# A minibinder for a Cytophagales nuclease domain

A tyrosine projects from a helix at the center of this site, with a proline-bearing loop to one side and arginine-rich segments to the other. It belongs to the target, a Phage-Barnase-EndoU-ColicinE5/D-RelE like nuclease 3 domain-containing protein from Cytophagales, of which the sequence below may be one domain.

Target: MQEGLSEFIKESLRQSLPENKQIILGTVPDSIVQQVVIECGIDLTNYMFTIDTYAIRHIMKSHGNPQKKEARGQKAITTDDFELIYQIINDSDVVFYDGKNRIGREVIQFQKRIGDRYIILKEVRNGRKQLALNSMRIIKIKRNQD

Starting binder: MKKLYVARLETEEDVVDYVMFVQRVEEDEGGAKLFYEKKNGIWYVYFWAESKERFEIDEIEVFDVSEV

Structure prediction before any mutation:
Amino acid sequence: MQEGLSEFIKESLRQSLPENKQIILGTVPDSIVQQVVIECGIDLTNYMFTIDTYAIRHIMKSHGNPQKKEARGQKAITTDDFELIYQIINDSDVVFYDGKNRIGREVIQFQKRIGDRYIILKEVRNGRKQLALNSMRIIKIKRNQD
Amino acid sequence: MKKLYVARLETEEDVVDYVMFVQRVEEDEGGAKLFYEKKNGIWYVYFWAESKERFEIDEIEVFDVSEV
């Protein structure tokens, strides 16, 4: 039985065994493949979006504190916010190449406005034809700033 | 050639997260080879890798076991 994202998030945060698991979120859609070729020169044909236990725990540790995030104009990440990933990986407003990370993997940012919030995903390209979620941030959009 | 490295950590939660990190880094190599233990109040994570630099995240120092 394949576990849904909501259950995977909850299990990832409460597990005591040090086992990095992953779930496949889906194949990179053709529209996203085209967008990434145009914007980044990277061919993601037959790639999968994934998320692993490490990423979930790291995001919550780094971005889940309301007091720290509120002072910086950002929303603290909650477990429900991970469901927003599906909207972004299927239809992104902005995509760009963000260089290589410390371990030499290419980083691609996917960004989307959803309501009064702007979501930023950093995805890392690995050697297994996967874009693995590396980080997620949510920025609050000021309502009367024109 | 892979060498044996060790990282020292303060808490069991830090060990869990660091082990998962090592597993993520080594996913392209067919998986990670590692073990961990608590010794005299300090947690140690041992892992085999080609070099230590990729594993020195969040100010965690990594040592070649032959240097300890």

Every structure and outcome here was computed, and none was measured.

The 68-residue binder met the target mainly through its first helix. Binder Met20, Phe21 and Arg24 gathered around the central tyrosine, target Tyr54, while acidic residues toward either end of the helix faced target arginines and a lysine. Each design was made from the best one so far, the incumbent, and compared with it. All mutations were in the binder.

## V16N + I57V

V16N + I57V was predicted to reduce affinity sharply. Helical Val16 had rested against target Pro18, while Ile57, in a loop, only grazed target Tyr54. The variant could not be placed reliably. A polar amide may suit the proline ring poorly, but neither mutation was tested alone.

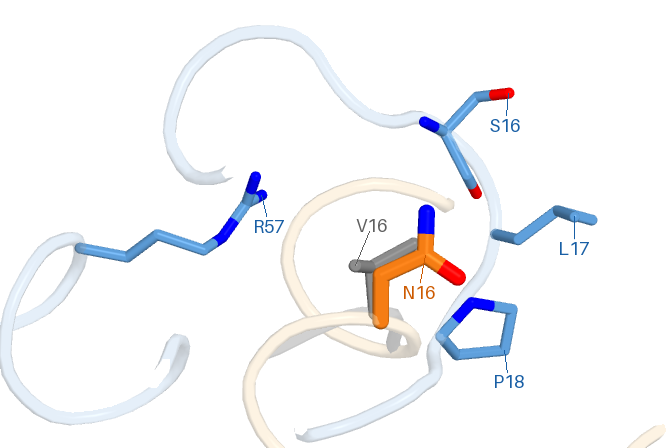
V16N laid onto the earlier pose near target Pro18 and Arg57, with the old side chain gray, the new one orange and target residues blue. Throughout, dashed lines are the polar contacts of just the one model drawn; the discussion ignores those that don't recur across predictions.

## D14T + M20F

With D14T + M20F, predicted binding dropped steeply. Asp14 had formed a salt bridge with target Lys61, and Met20 had nestled between the target's Pro18 loop and Tyr54 helix. No dependable pose emerged. The lost charge, a rigid ring replacing a flexible chain, or both could have been responsible.

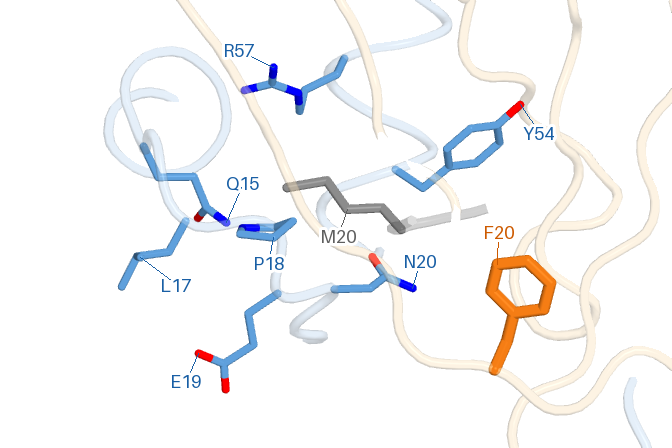
M20F laid onto the earlier pose among target Pro18, Asn20, Tyr54 and Arg57.

## F21N + E56L

In the models, F21N + E56L appeared to compromise binding severely. Phe21 had lain against target Tyr54, whereas loop residue Glu56 only brushed target Arg102. The new complex was too uncertain to interpret. Losing the aromatic contact was a plausible cause, though the pairing left this unproven.

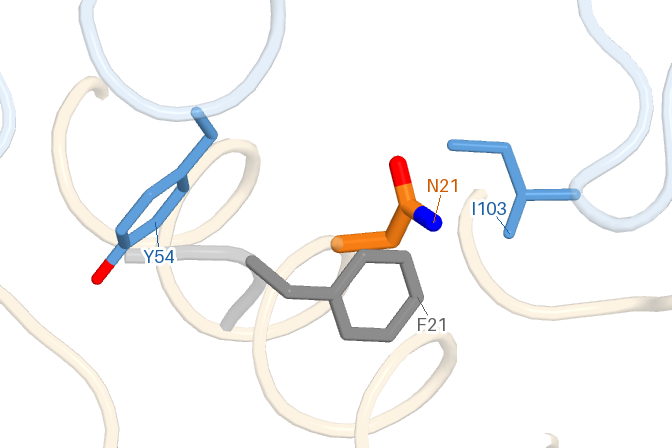
F21N with target Tyr54 and Ile103.

## D28N + Y36F

Under D28N + Y36F, computed binding deteriorated greatly. Asp28 had paired with target Arg105 and hydrogen-bonded to the backbone of target Gly127. Tyr36, on the binder's second strand, had touched target Pro18. The mutations removed a charge and a hydroxyl, and with no trustworthy pose their effects could not be separated.

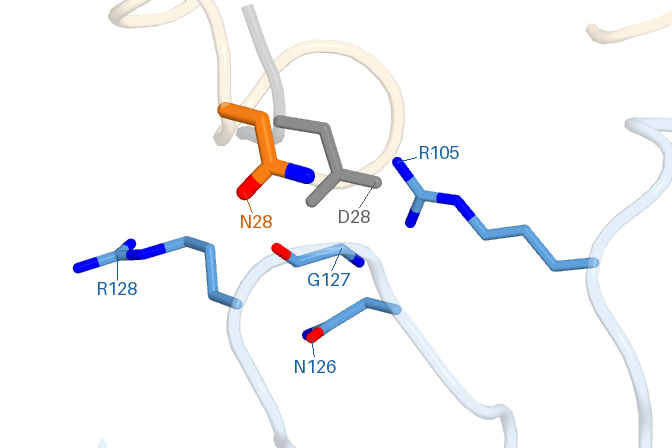
D28N with target Arg105, Asn126, Gly127 and Arg128.

## E27A

E27A was predicted to give the target a tighter partner, and it became the incumbent. Glu27 had formed salt bridges with target Arg105 and Arg128 and a hydrogen bond with target Asn126, but it also sat near the like charge of target Asp52. Alanine merely skimmed Arg128.

Binder Asp28 now paired with Arg128, and binder Arg24 settled against Asp52 while losing hydrogen bonds to target Arg105 and Asn134. Relief of repulsion and a better partnership for Asp28 may together have outweighed the losses.

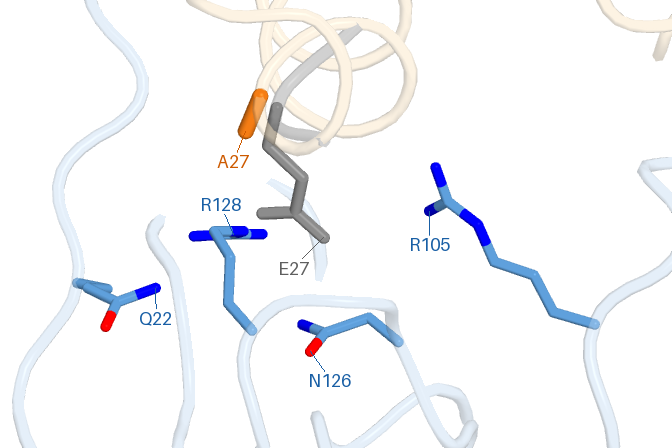
E27A with target Arg105, Asn126 and Arg128.

## E13Q

With E13Q, engagement was expected to be impaired. Glu13, early in the helix, had only just reached target Lys61, and glutamine made similarly faint contact with target Arg57. Charges attract even at a distance, so neutralizing an acid beside this basic patch probably carried a cost.

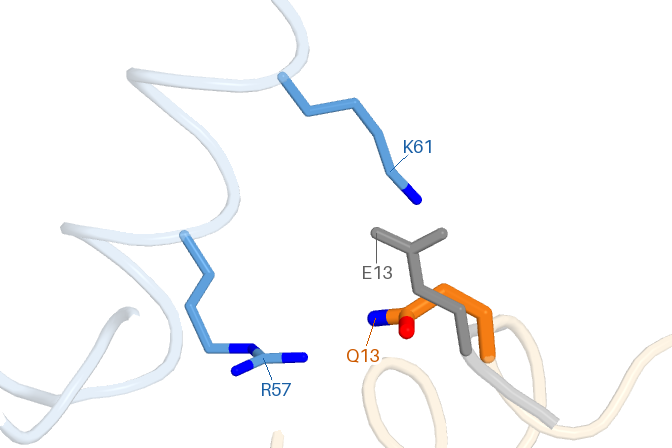
E13Q with target Arg57 and Lys61.

## M20L + Q23K

M20L + Q23K was strongly affinity-reducing in the prediction. Met20 had filled the center of the interface, and Gln23 had hydrogen-bonded to the backbone of target Pro18 and Asn20. The variant found no convincing placement. Branched leucine may have fitted poorly, and lysine could not reproduce an amide's ability to both donate and accept hydrogen bonds.

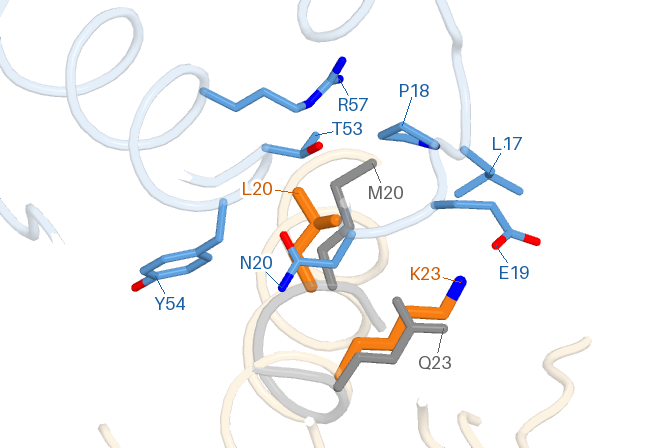
M20L + Q23K with target Pro18, Glu19, Asn20, Tyr54 and Arg57.

## M20A

Given M20A alone, modelled binding fell drastically. Methionine had touched target Gln15, Pro18, Glu19, Asn20, Thr53, Tyr54 and Arg57, a space that a methyl group could hardly fill, and the pose became unreliable. This isolated the importance of Met20. Together with the phenylalanine and leucine designs, it suggested a need for a long, pliable side chain.

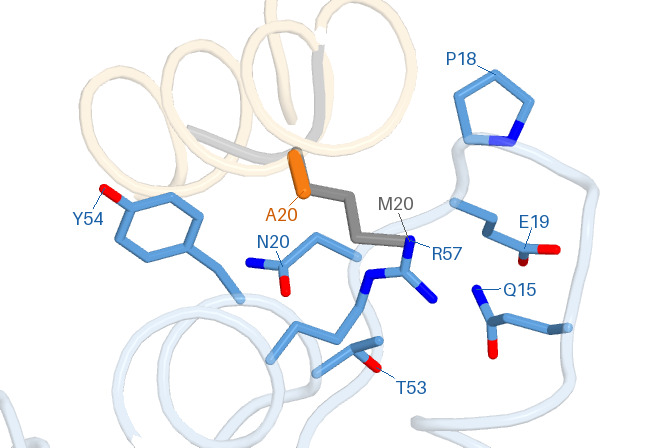
M20A laid onto the earlier pose among target Pro18, Asn20, Thr53, Tyr54 and Arg57.

## E12W

E12W appeared to boost predicted binding and joined E27A in the incumbent. Glu12, near the start of the helix, had made no lasting contact. Tryptophan lay against target Pro18 and hydrogen-bonded to the backbone of target Ser16. An indole offers both a broad face for a proline ring and an NH donor, which probably explained the gain.

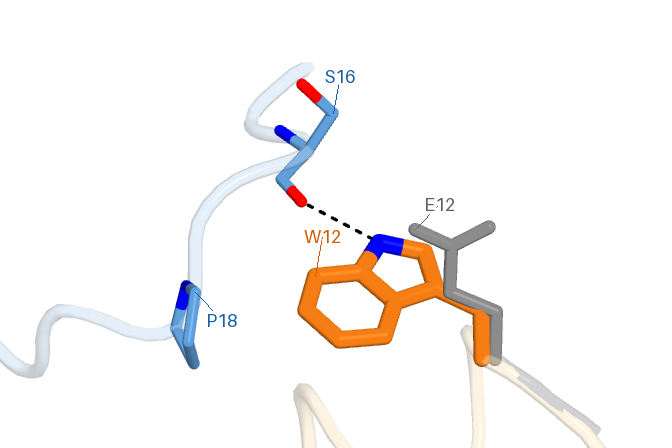
E12W with target Ser16 and Pro18.

## W12Y + Q23N

With W12Y + Q23N, computed binding fell far below the incumbent's. Tyrosine kept the hydrogen bond to target Ser16 but lost the contact with target Pro18. Asparagine, shorter than glutamine by a methylene, gave up the backbone hydrogen bonds to Pro18 and Asn20 and scarcely reached the proline. Both mutations withdrew contacts from the same loop, so either could have mattered.

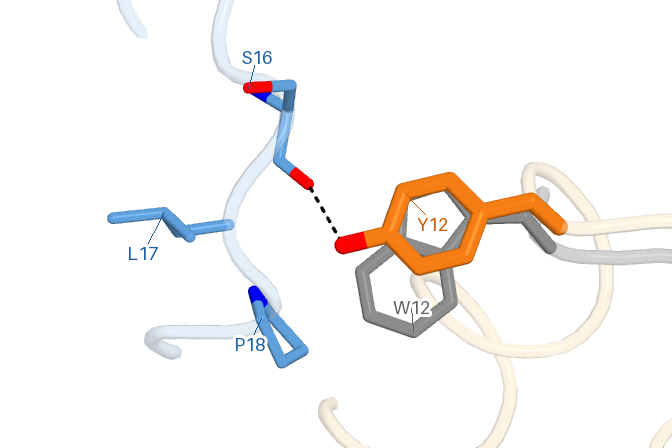
W12Y with target Ser16, Leu17 and Pro18.

## D28S

D28S was predicted to make the binder a much looser partner. Asp28 had bridged target Arg105 and Arg128 while fitting against the Asn126–Gly127 turn. Serine managed only a hydrogen bond to Arg105. A neutral hydroxyl was evidently a poor substitute for a carboxylate between these positive charges.

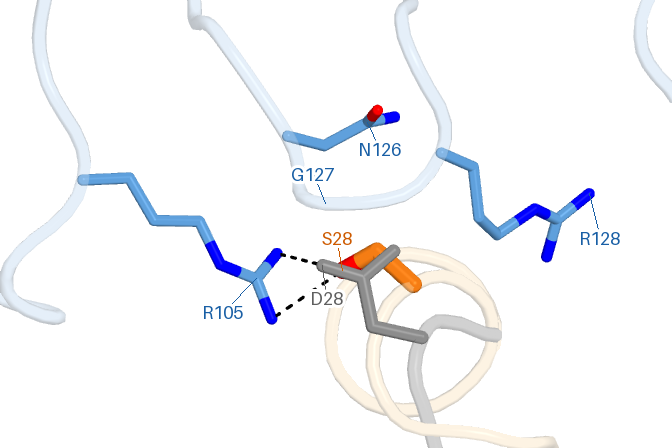
D28S with target Arg105, Asn126, Gly127 and Arg128.

## V19N + D28S

With V19N + D28S, engagement was expected to be badly impaired. Val19 had provided a nonpolar contact with target Pro18, and Asp28 had held the arginines; the variant had no credible pose. Because D28S was already very costly alone, little could be concluded about position 19.

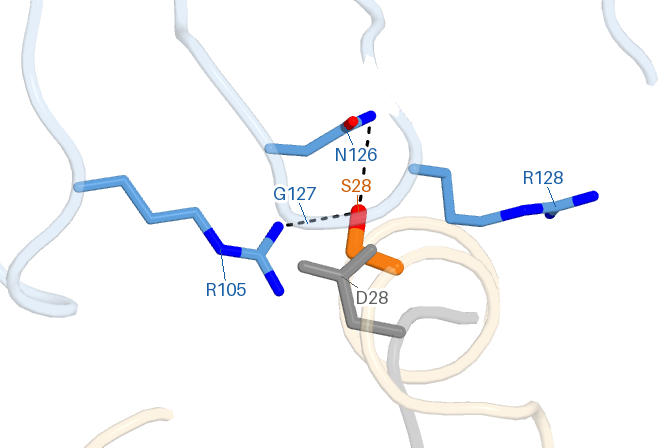
D28S, from the double mutant, with target Arg105, Gly127 and Arg128.

## R8E + E13D

R8E + E13D was affinity-enhancing in the prediction, and both mutations entered the incumbent. Position 8, on the first strand, made no steady target contact with either side chain. Where Glu13 had grazed target Arg57, Asp13 formed salt bridges with Arg57 and Lys61. Binder Val16 also gained contact with Arg57, while Met20 lost touch with target Gln15.

The shorter acid seemed better positioned, but R8E also made the binder more negative, and the credit could not be divided.

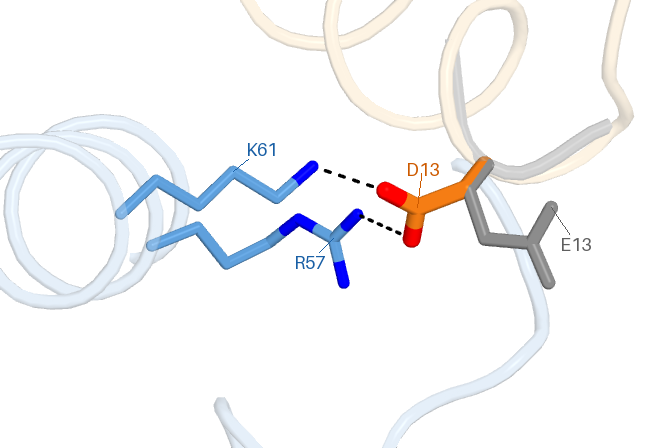
E13D with target Arg57 and Lys61.

## E56A

Given E56A, predicted binding stayed about level, and the incumbent was retained. This loop position hydrogen-bonded to target Arg102 through its own backbone, which alanine did equally well. The acidic side chain appeared dispensable.

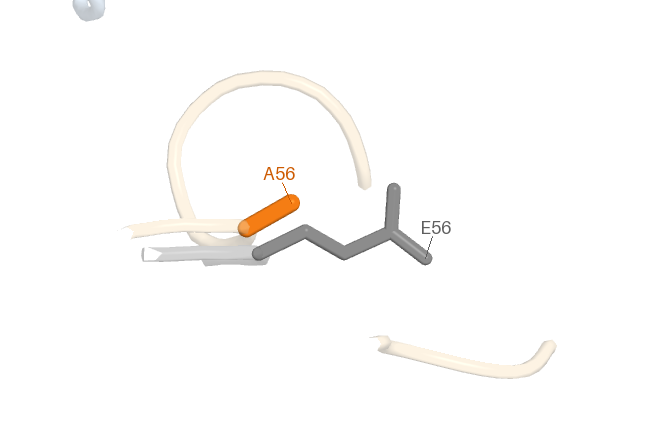
E56A, with no target residue close enough to be drawn.

## F21Y + E26M

F21Y + E26M appeared to compromise modelled binding. Tyrosine still met target Tyr54, and position 26 stayed clear of the target before and after. Elsewhere, Met20 lost contact with target Pro18, Gln23 lost its hydrogen bond to that residue's backbone, and Val16 exchanged target Arg57 for Leu17. The helix may have shifted, but the contacts did not reveal which mutation was responsible.

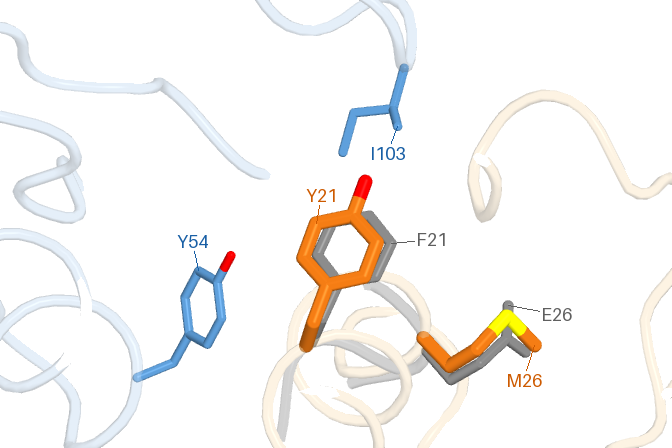
F21Y + E26M with target Tyr54 and Ile103.

## Y5F + E50D

Under Y5F + E50D, computed binding held roughly steady, and neither mutation was carried forward. Position 5, in a strand, and position 50, in a loop, had no persistent target contacts in either design, consistent with tolerance of these conservative changes.

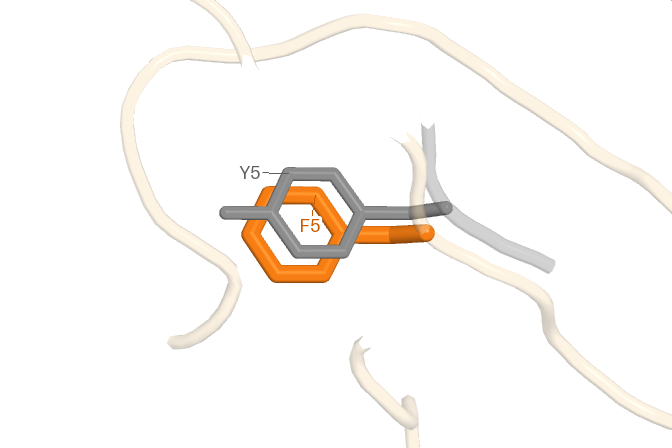
Y5F, with no target residue near enough to be shown.

## A27D

A27D was predicted to leave the target with a looser partner. Where alanine had hardly touched target Arg128, aspartate formed salt bridges with Arg125 and Arg128 and a backbone hydrogen bond to the latter. However, binder Asp28 lost its own bridge to Arg128. That bridge had also been absent with Glu27, suggesting that an acid at position 27 competed with a better-placed neighbor.

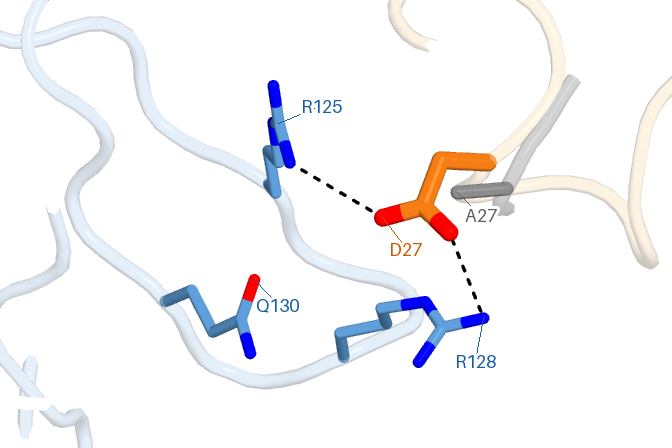
A27D with target Arg125, Arg128 and Gln130.

## F21L + D28A

With F21L + D28A, engagement was expected to be greatly impaired. Leucine preserved contact with target Tyr54. Alanine touched target Asn126 but forfeited the salt bridges to Arg105 and Arg128 and the hydrogen bond to Gly127. Given the D28S result, the missing carboxylate could have sufficed, leaving leucine's effect unknown.

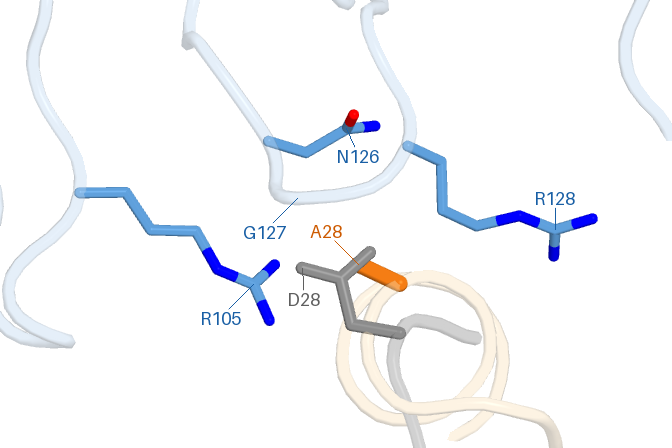
D28A with target Arg105, Asn126, Gly127 and Arg128.

## The resulting binder

The best design carried R8E + E12W + E13D + E27A. Its interface was modelled with confidence, and it was predicted to bind far better than the starting design.

Final binder: MKKLYVAELETWDDVVDYVMFVQRVEADEGGAKLFYEKKNGIWYVYFWAESKERFEIDEIEVFDVSEV

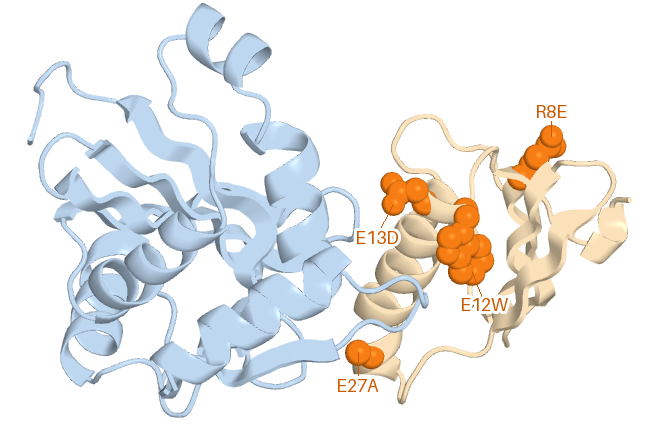
The whole final complex, with the target pale blue, the binder pale orange and side chains that differ from the start as orange spheres.

## What the target wanted

At the center, the predictions favored flexible methionine at binder position 20, beside Phe21 against target Tyr54 and Arg24 paired with target Asp52. Around target Pro18, they favored tryptophan at 12, with Val16, Val19 and Tyr36 supplying further surface and Gln23 reaching the loop's backbone. Of these binder positions, only 12 and 20 were mutated in isolation, and Arg24 was never varied.

On the flanks, the predictions favored precisely placed acids: Asp13, alongside the original Asp17, facing target Arg57 and Lys61, and Asp28 between target Arg105 and Arg128. Position 27 did best with small, neutral alanine. The changes to avoid were shrinking Met20, removing the charge at 13 or 28, and placing an acid at 27, where added salt bridges came with weaker predicted binding.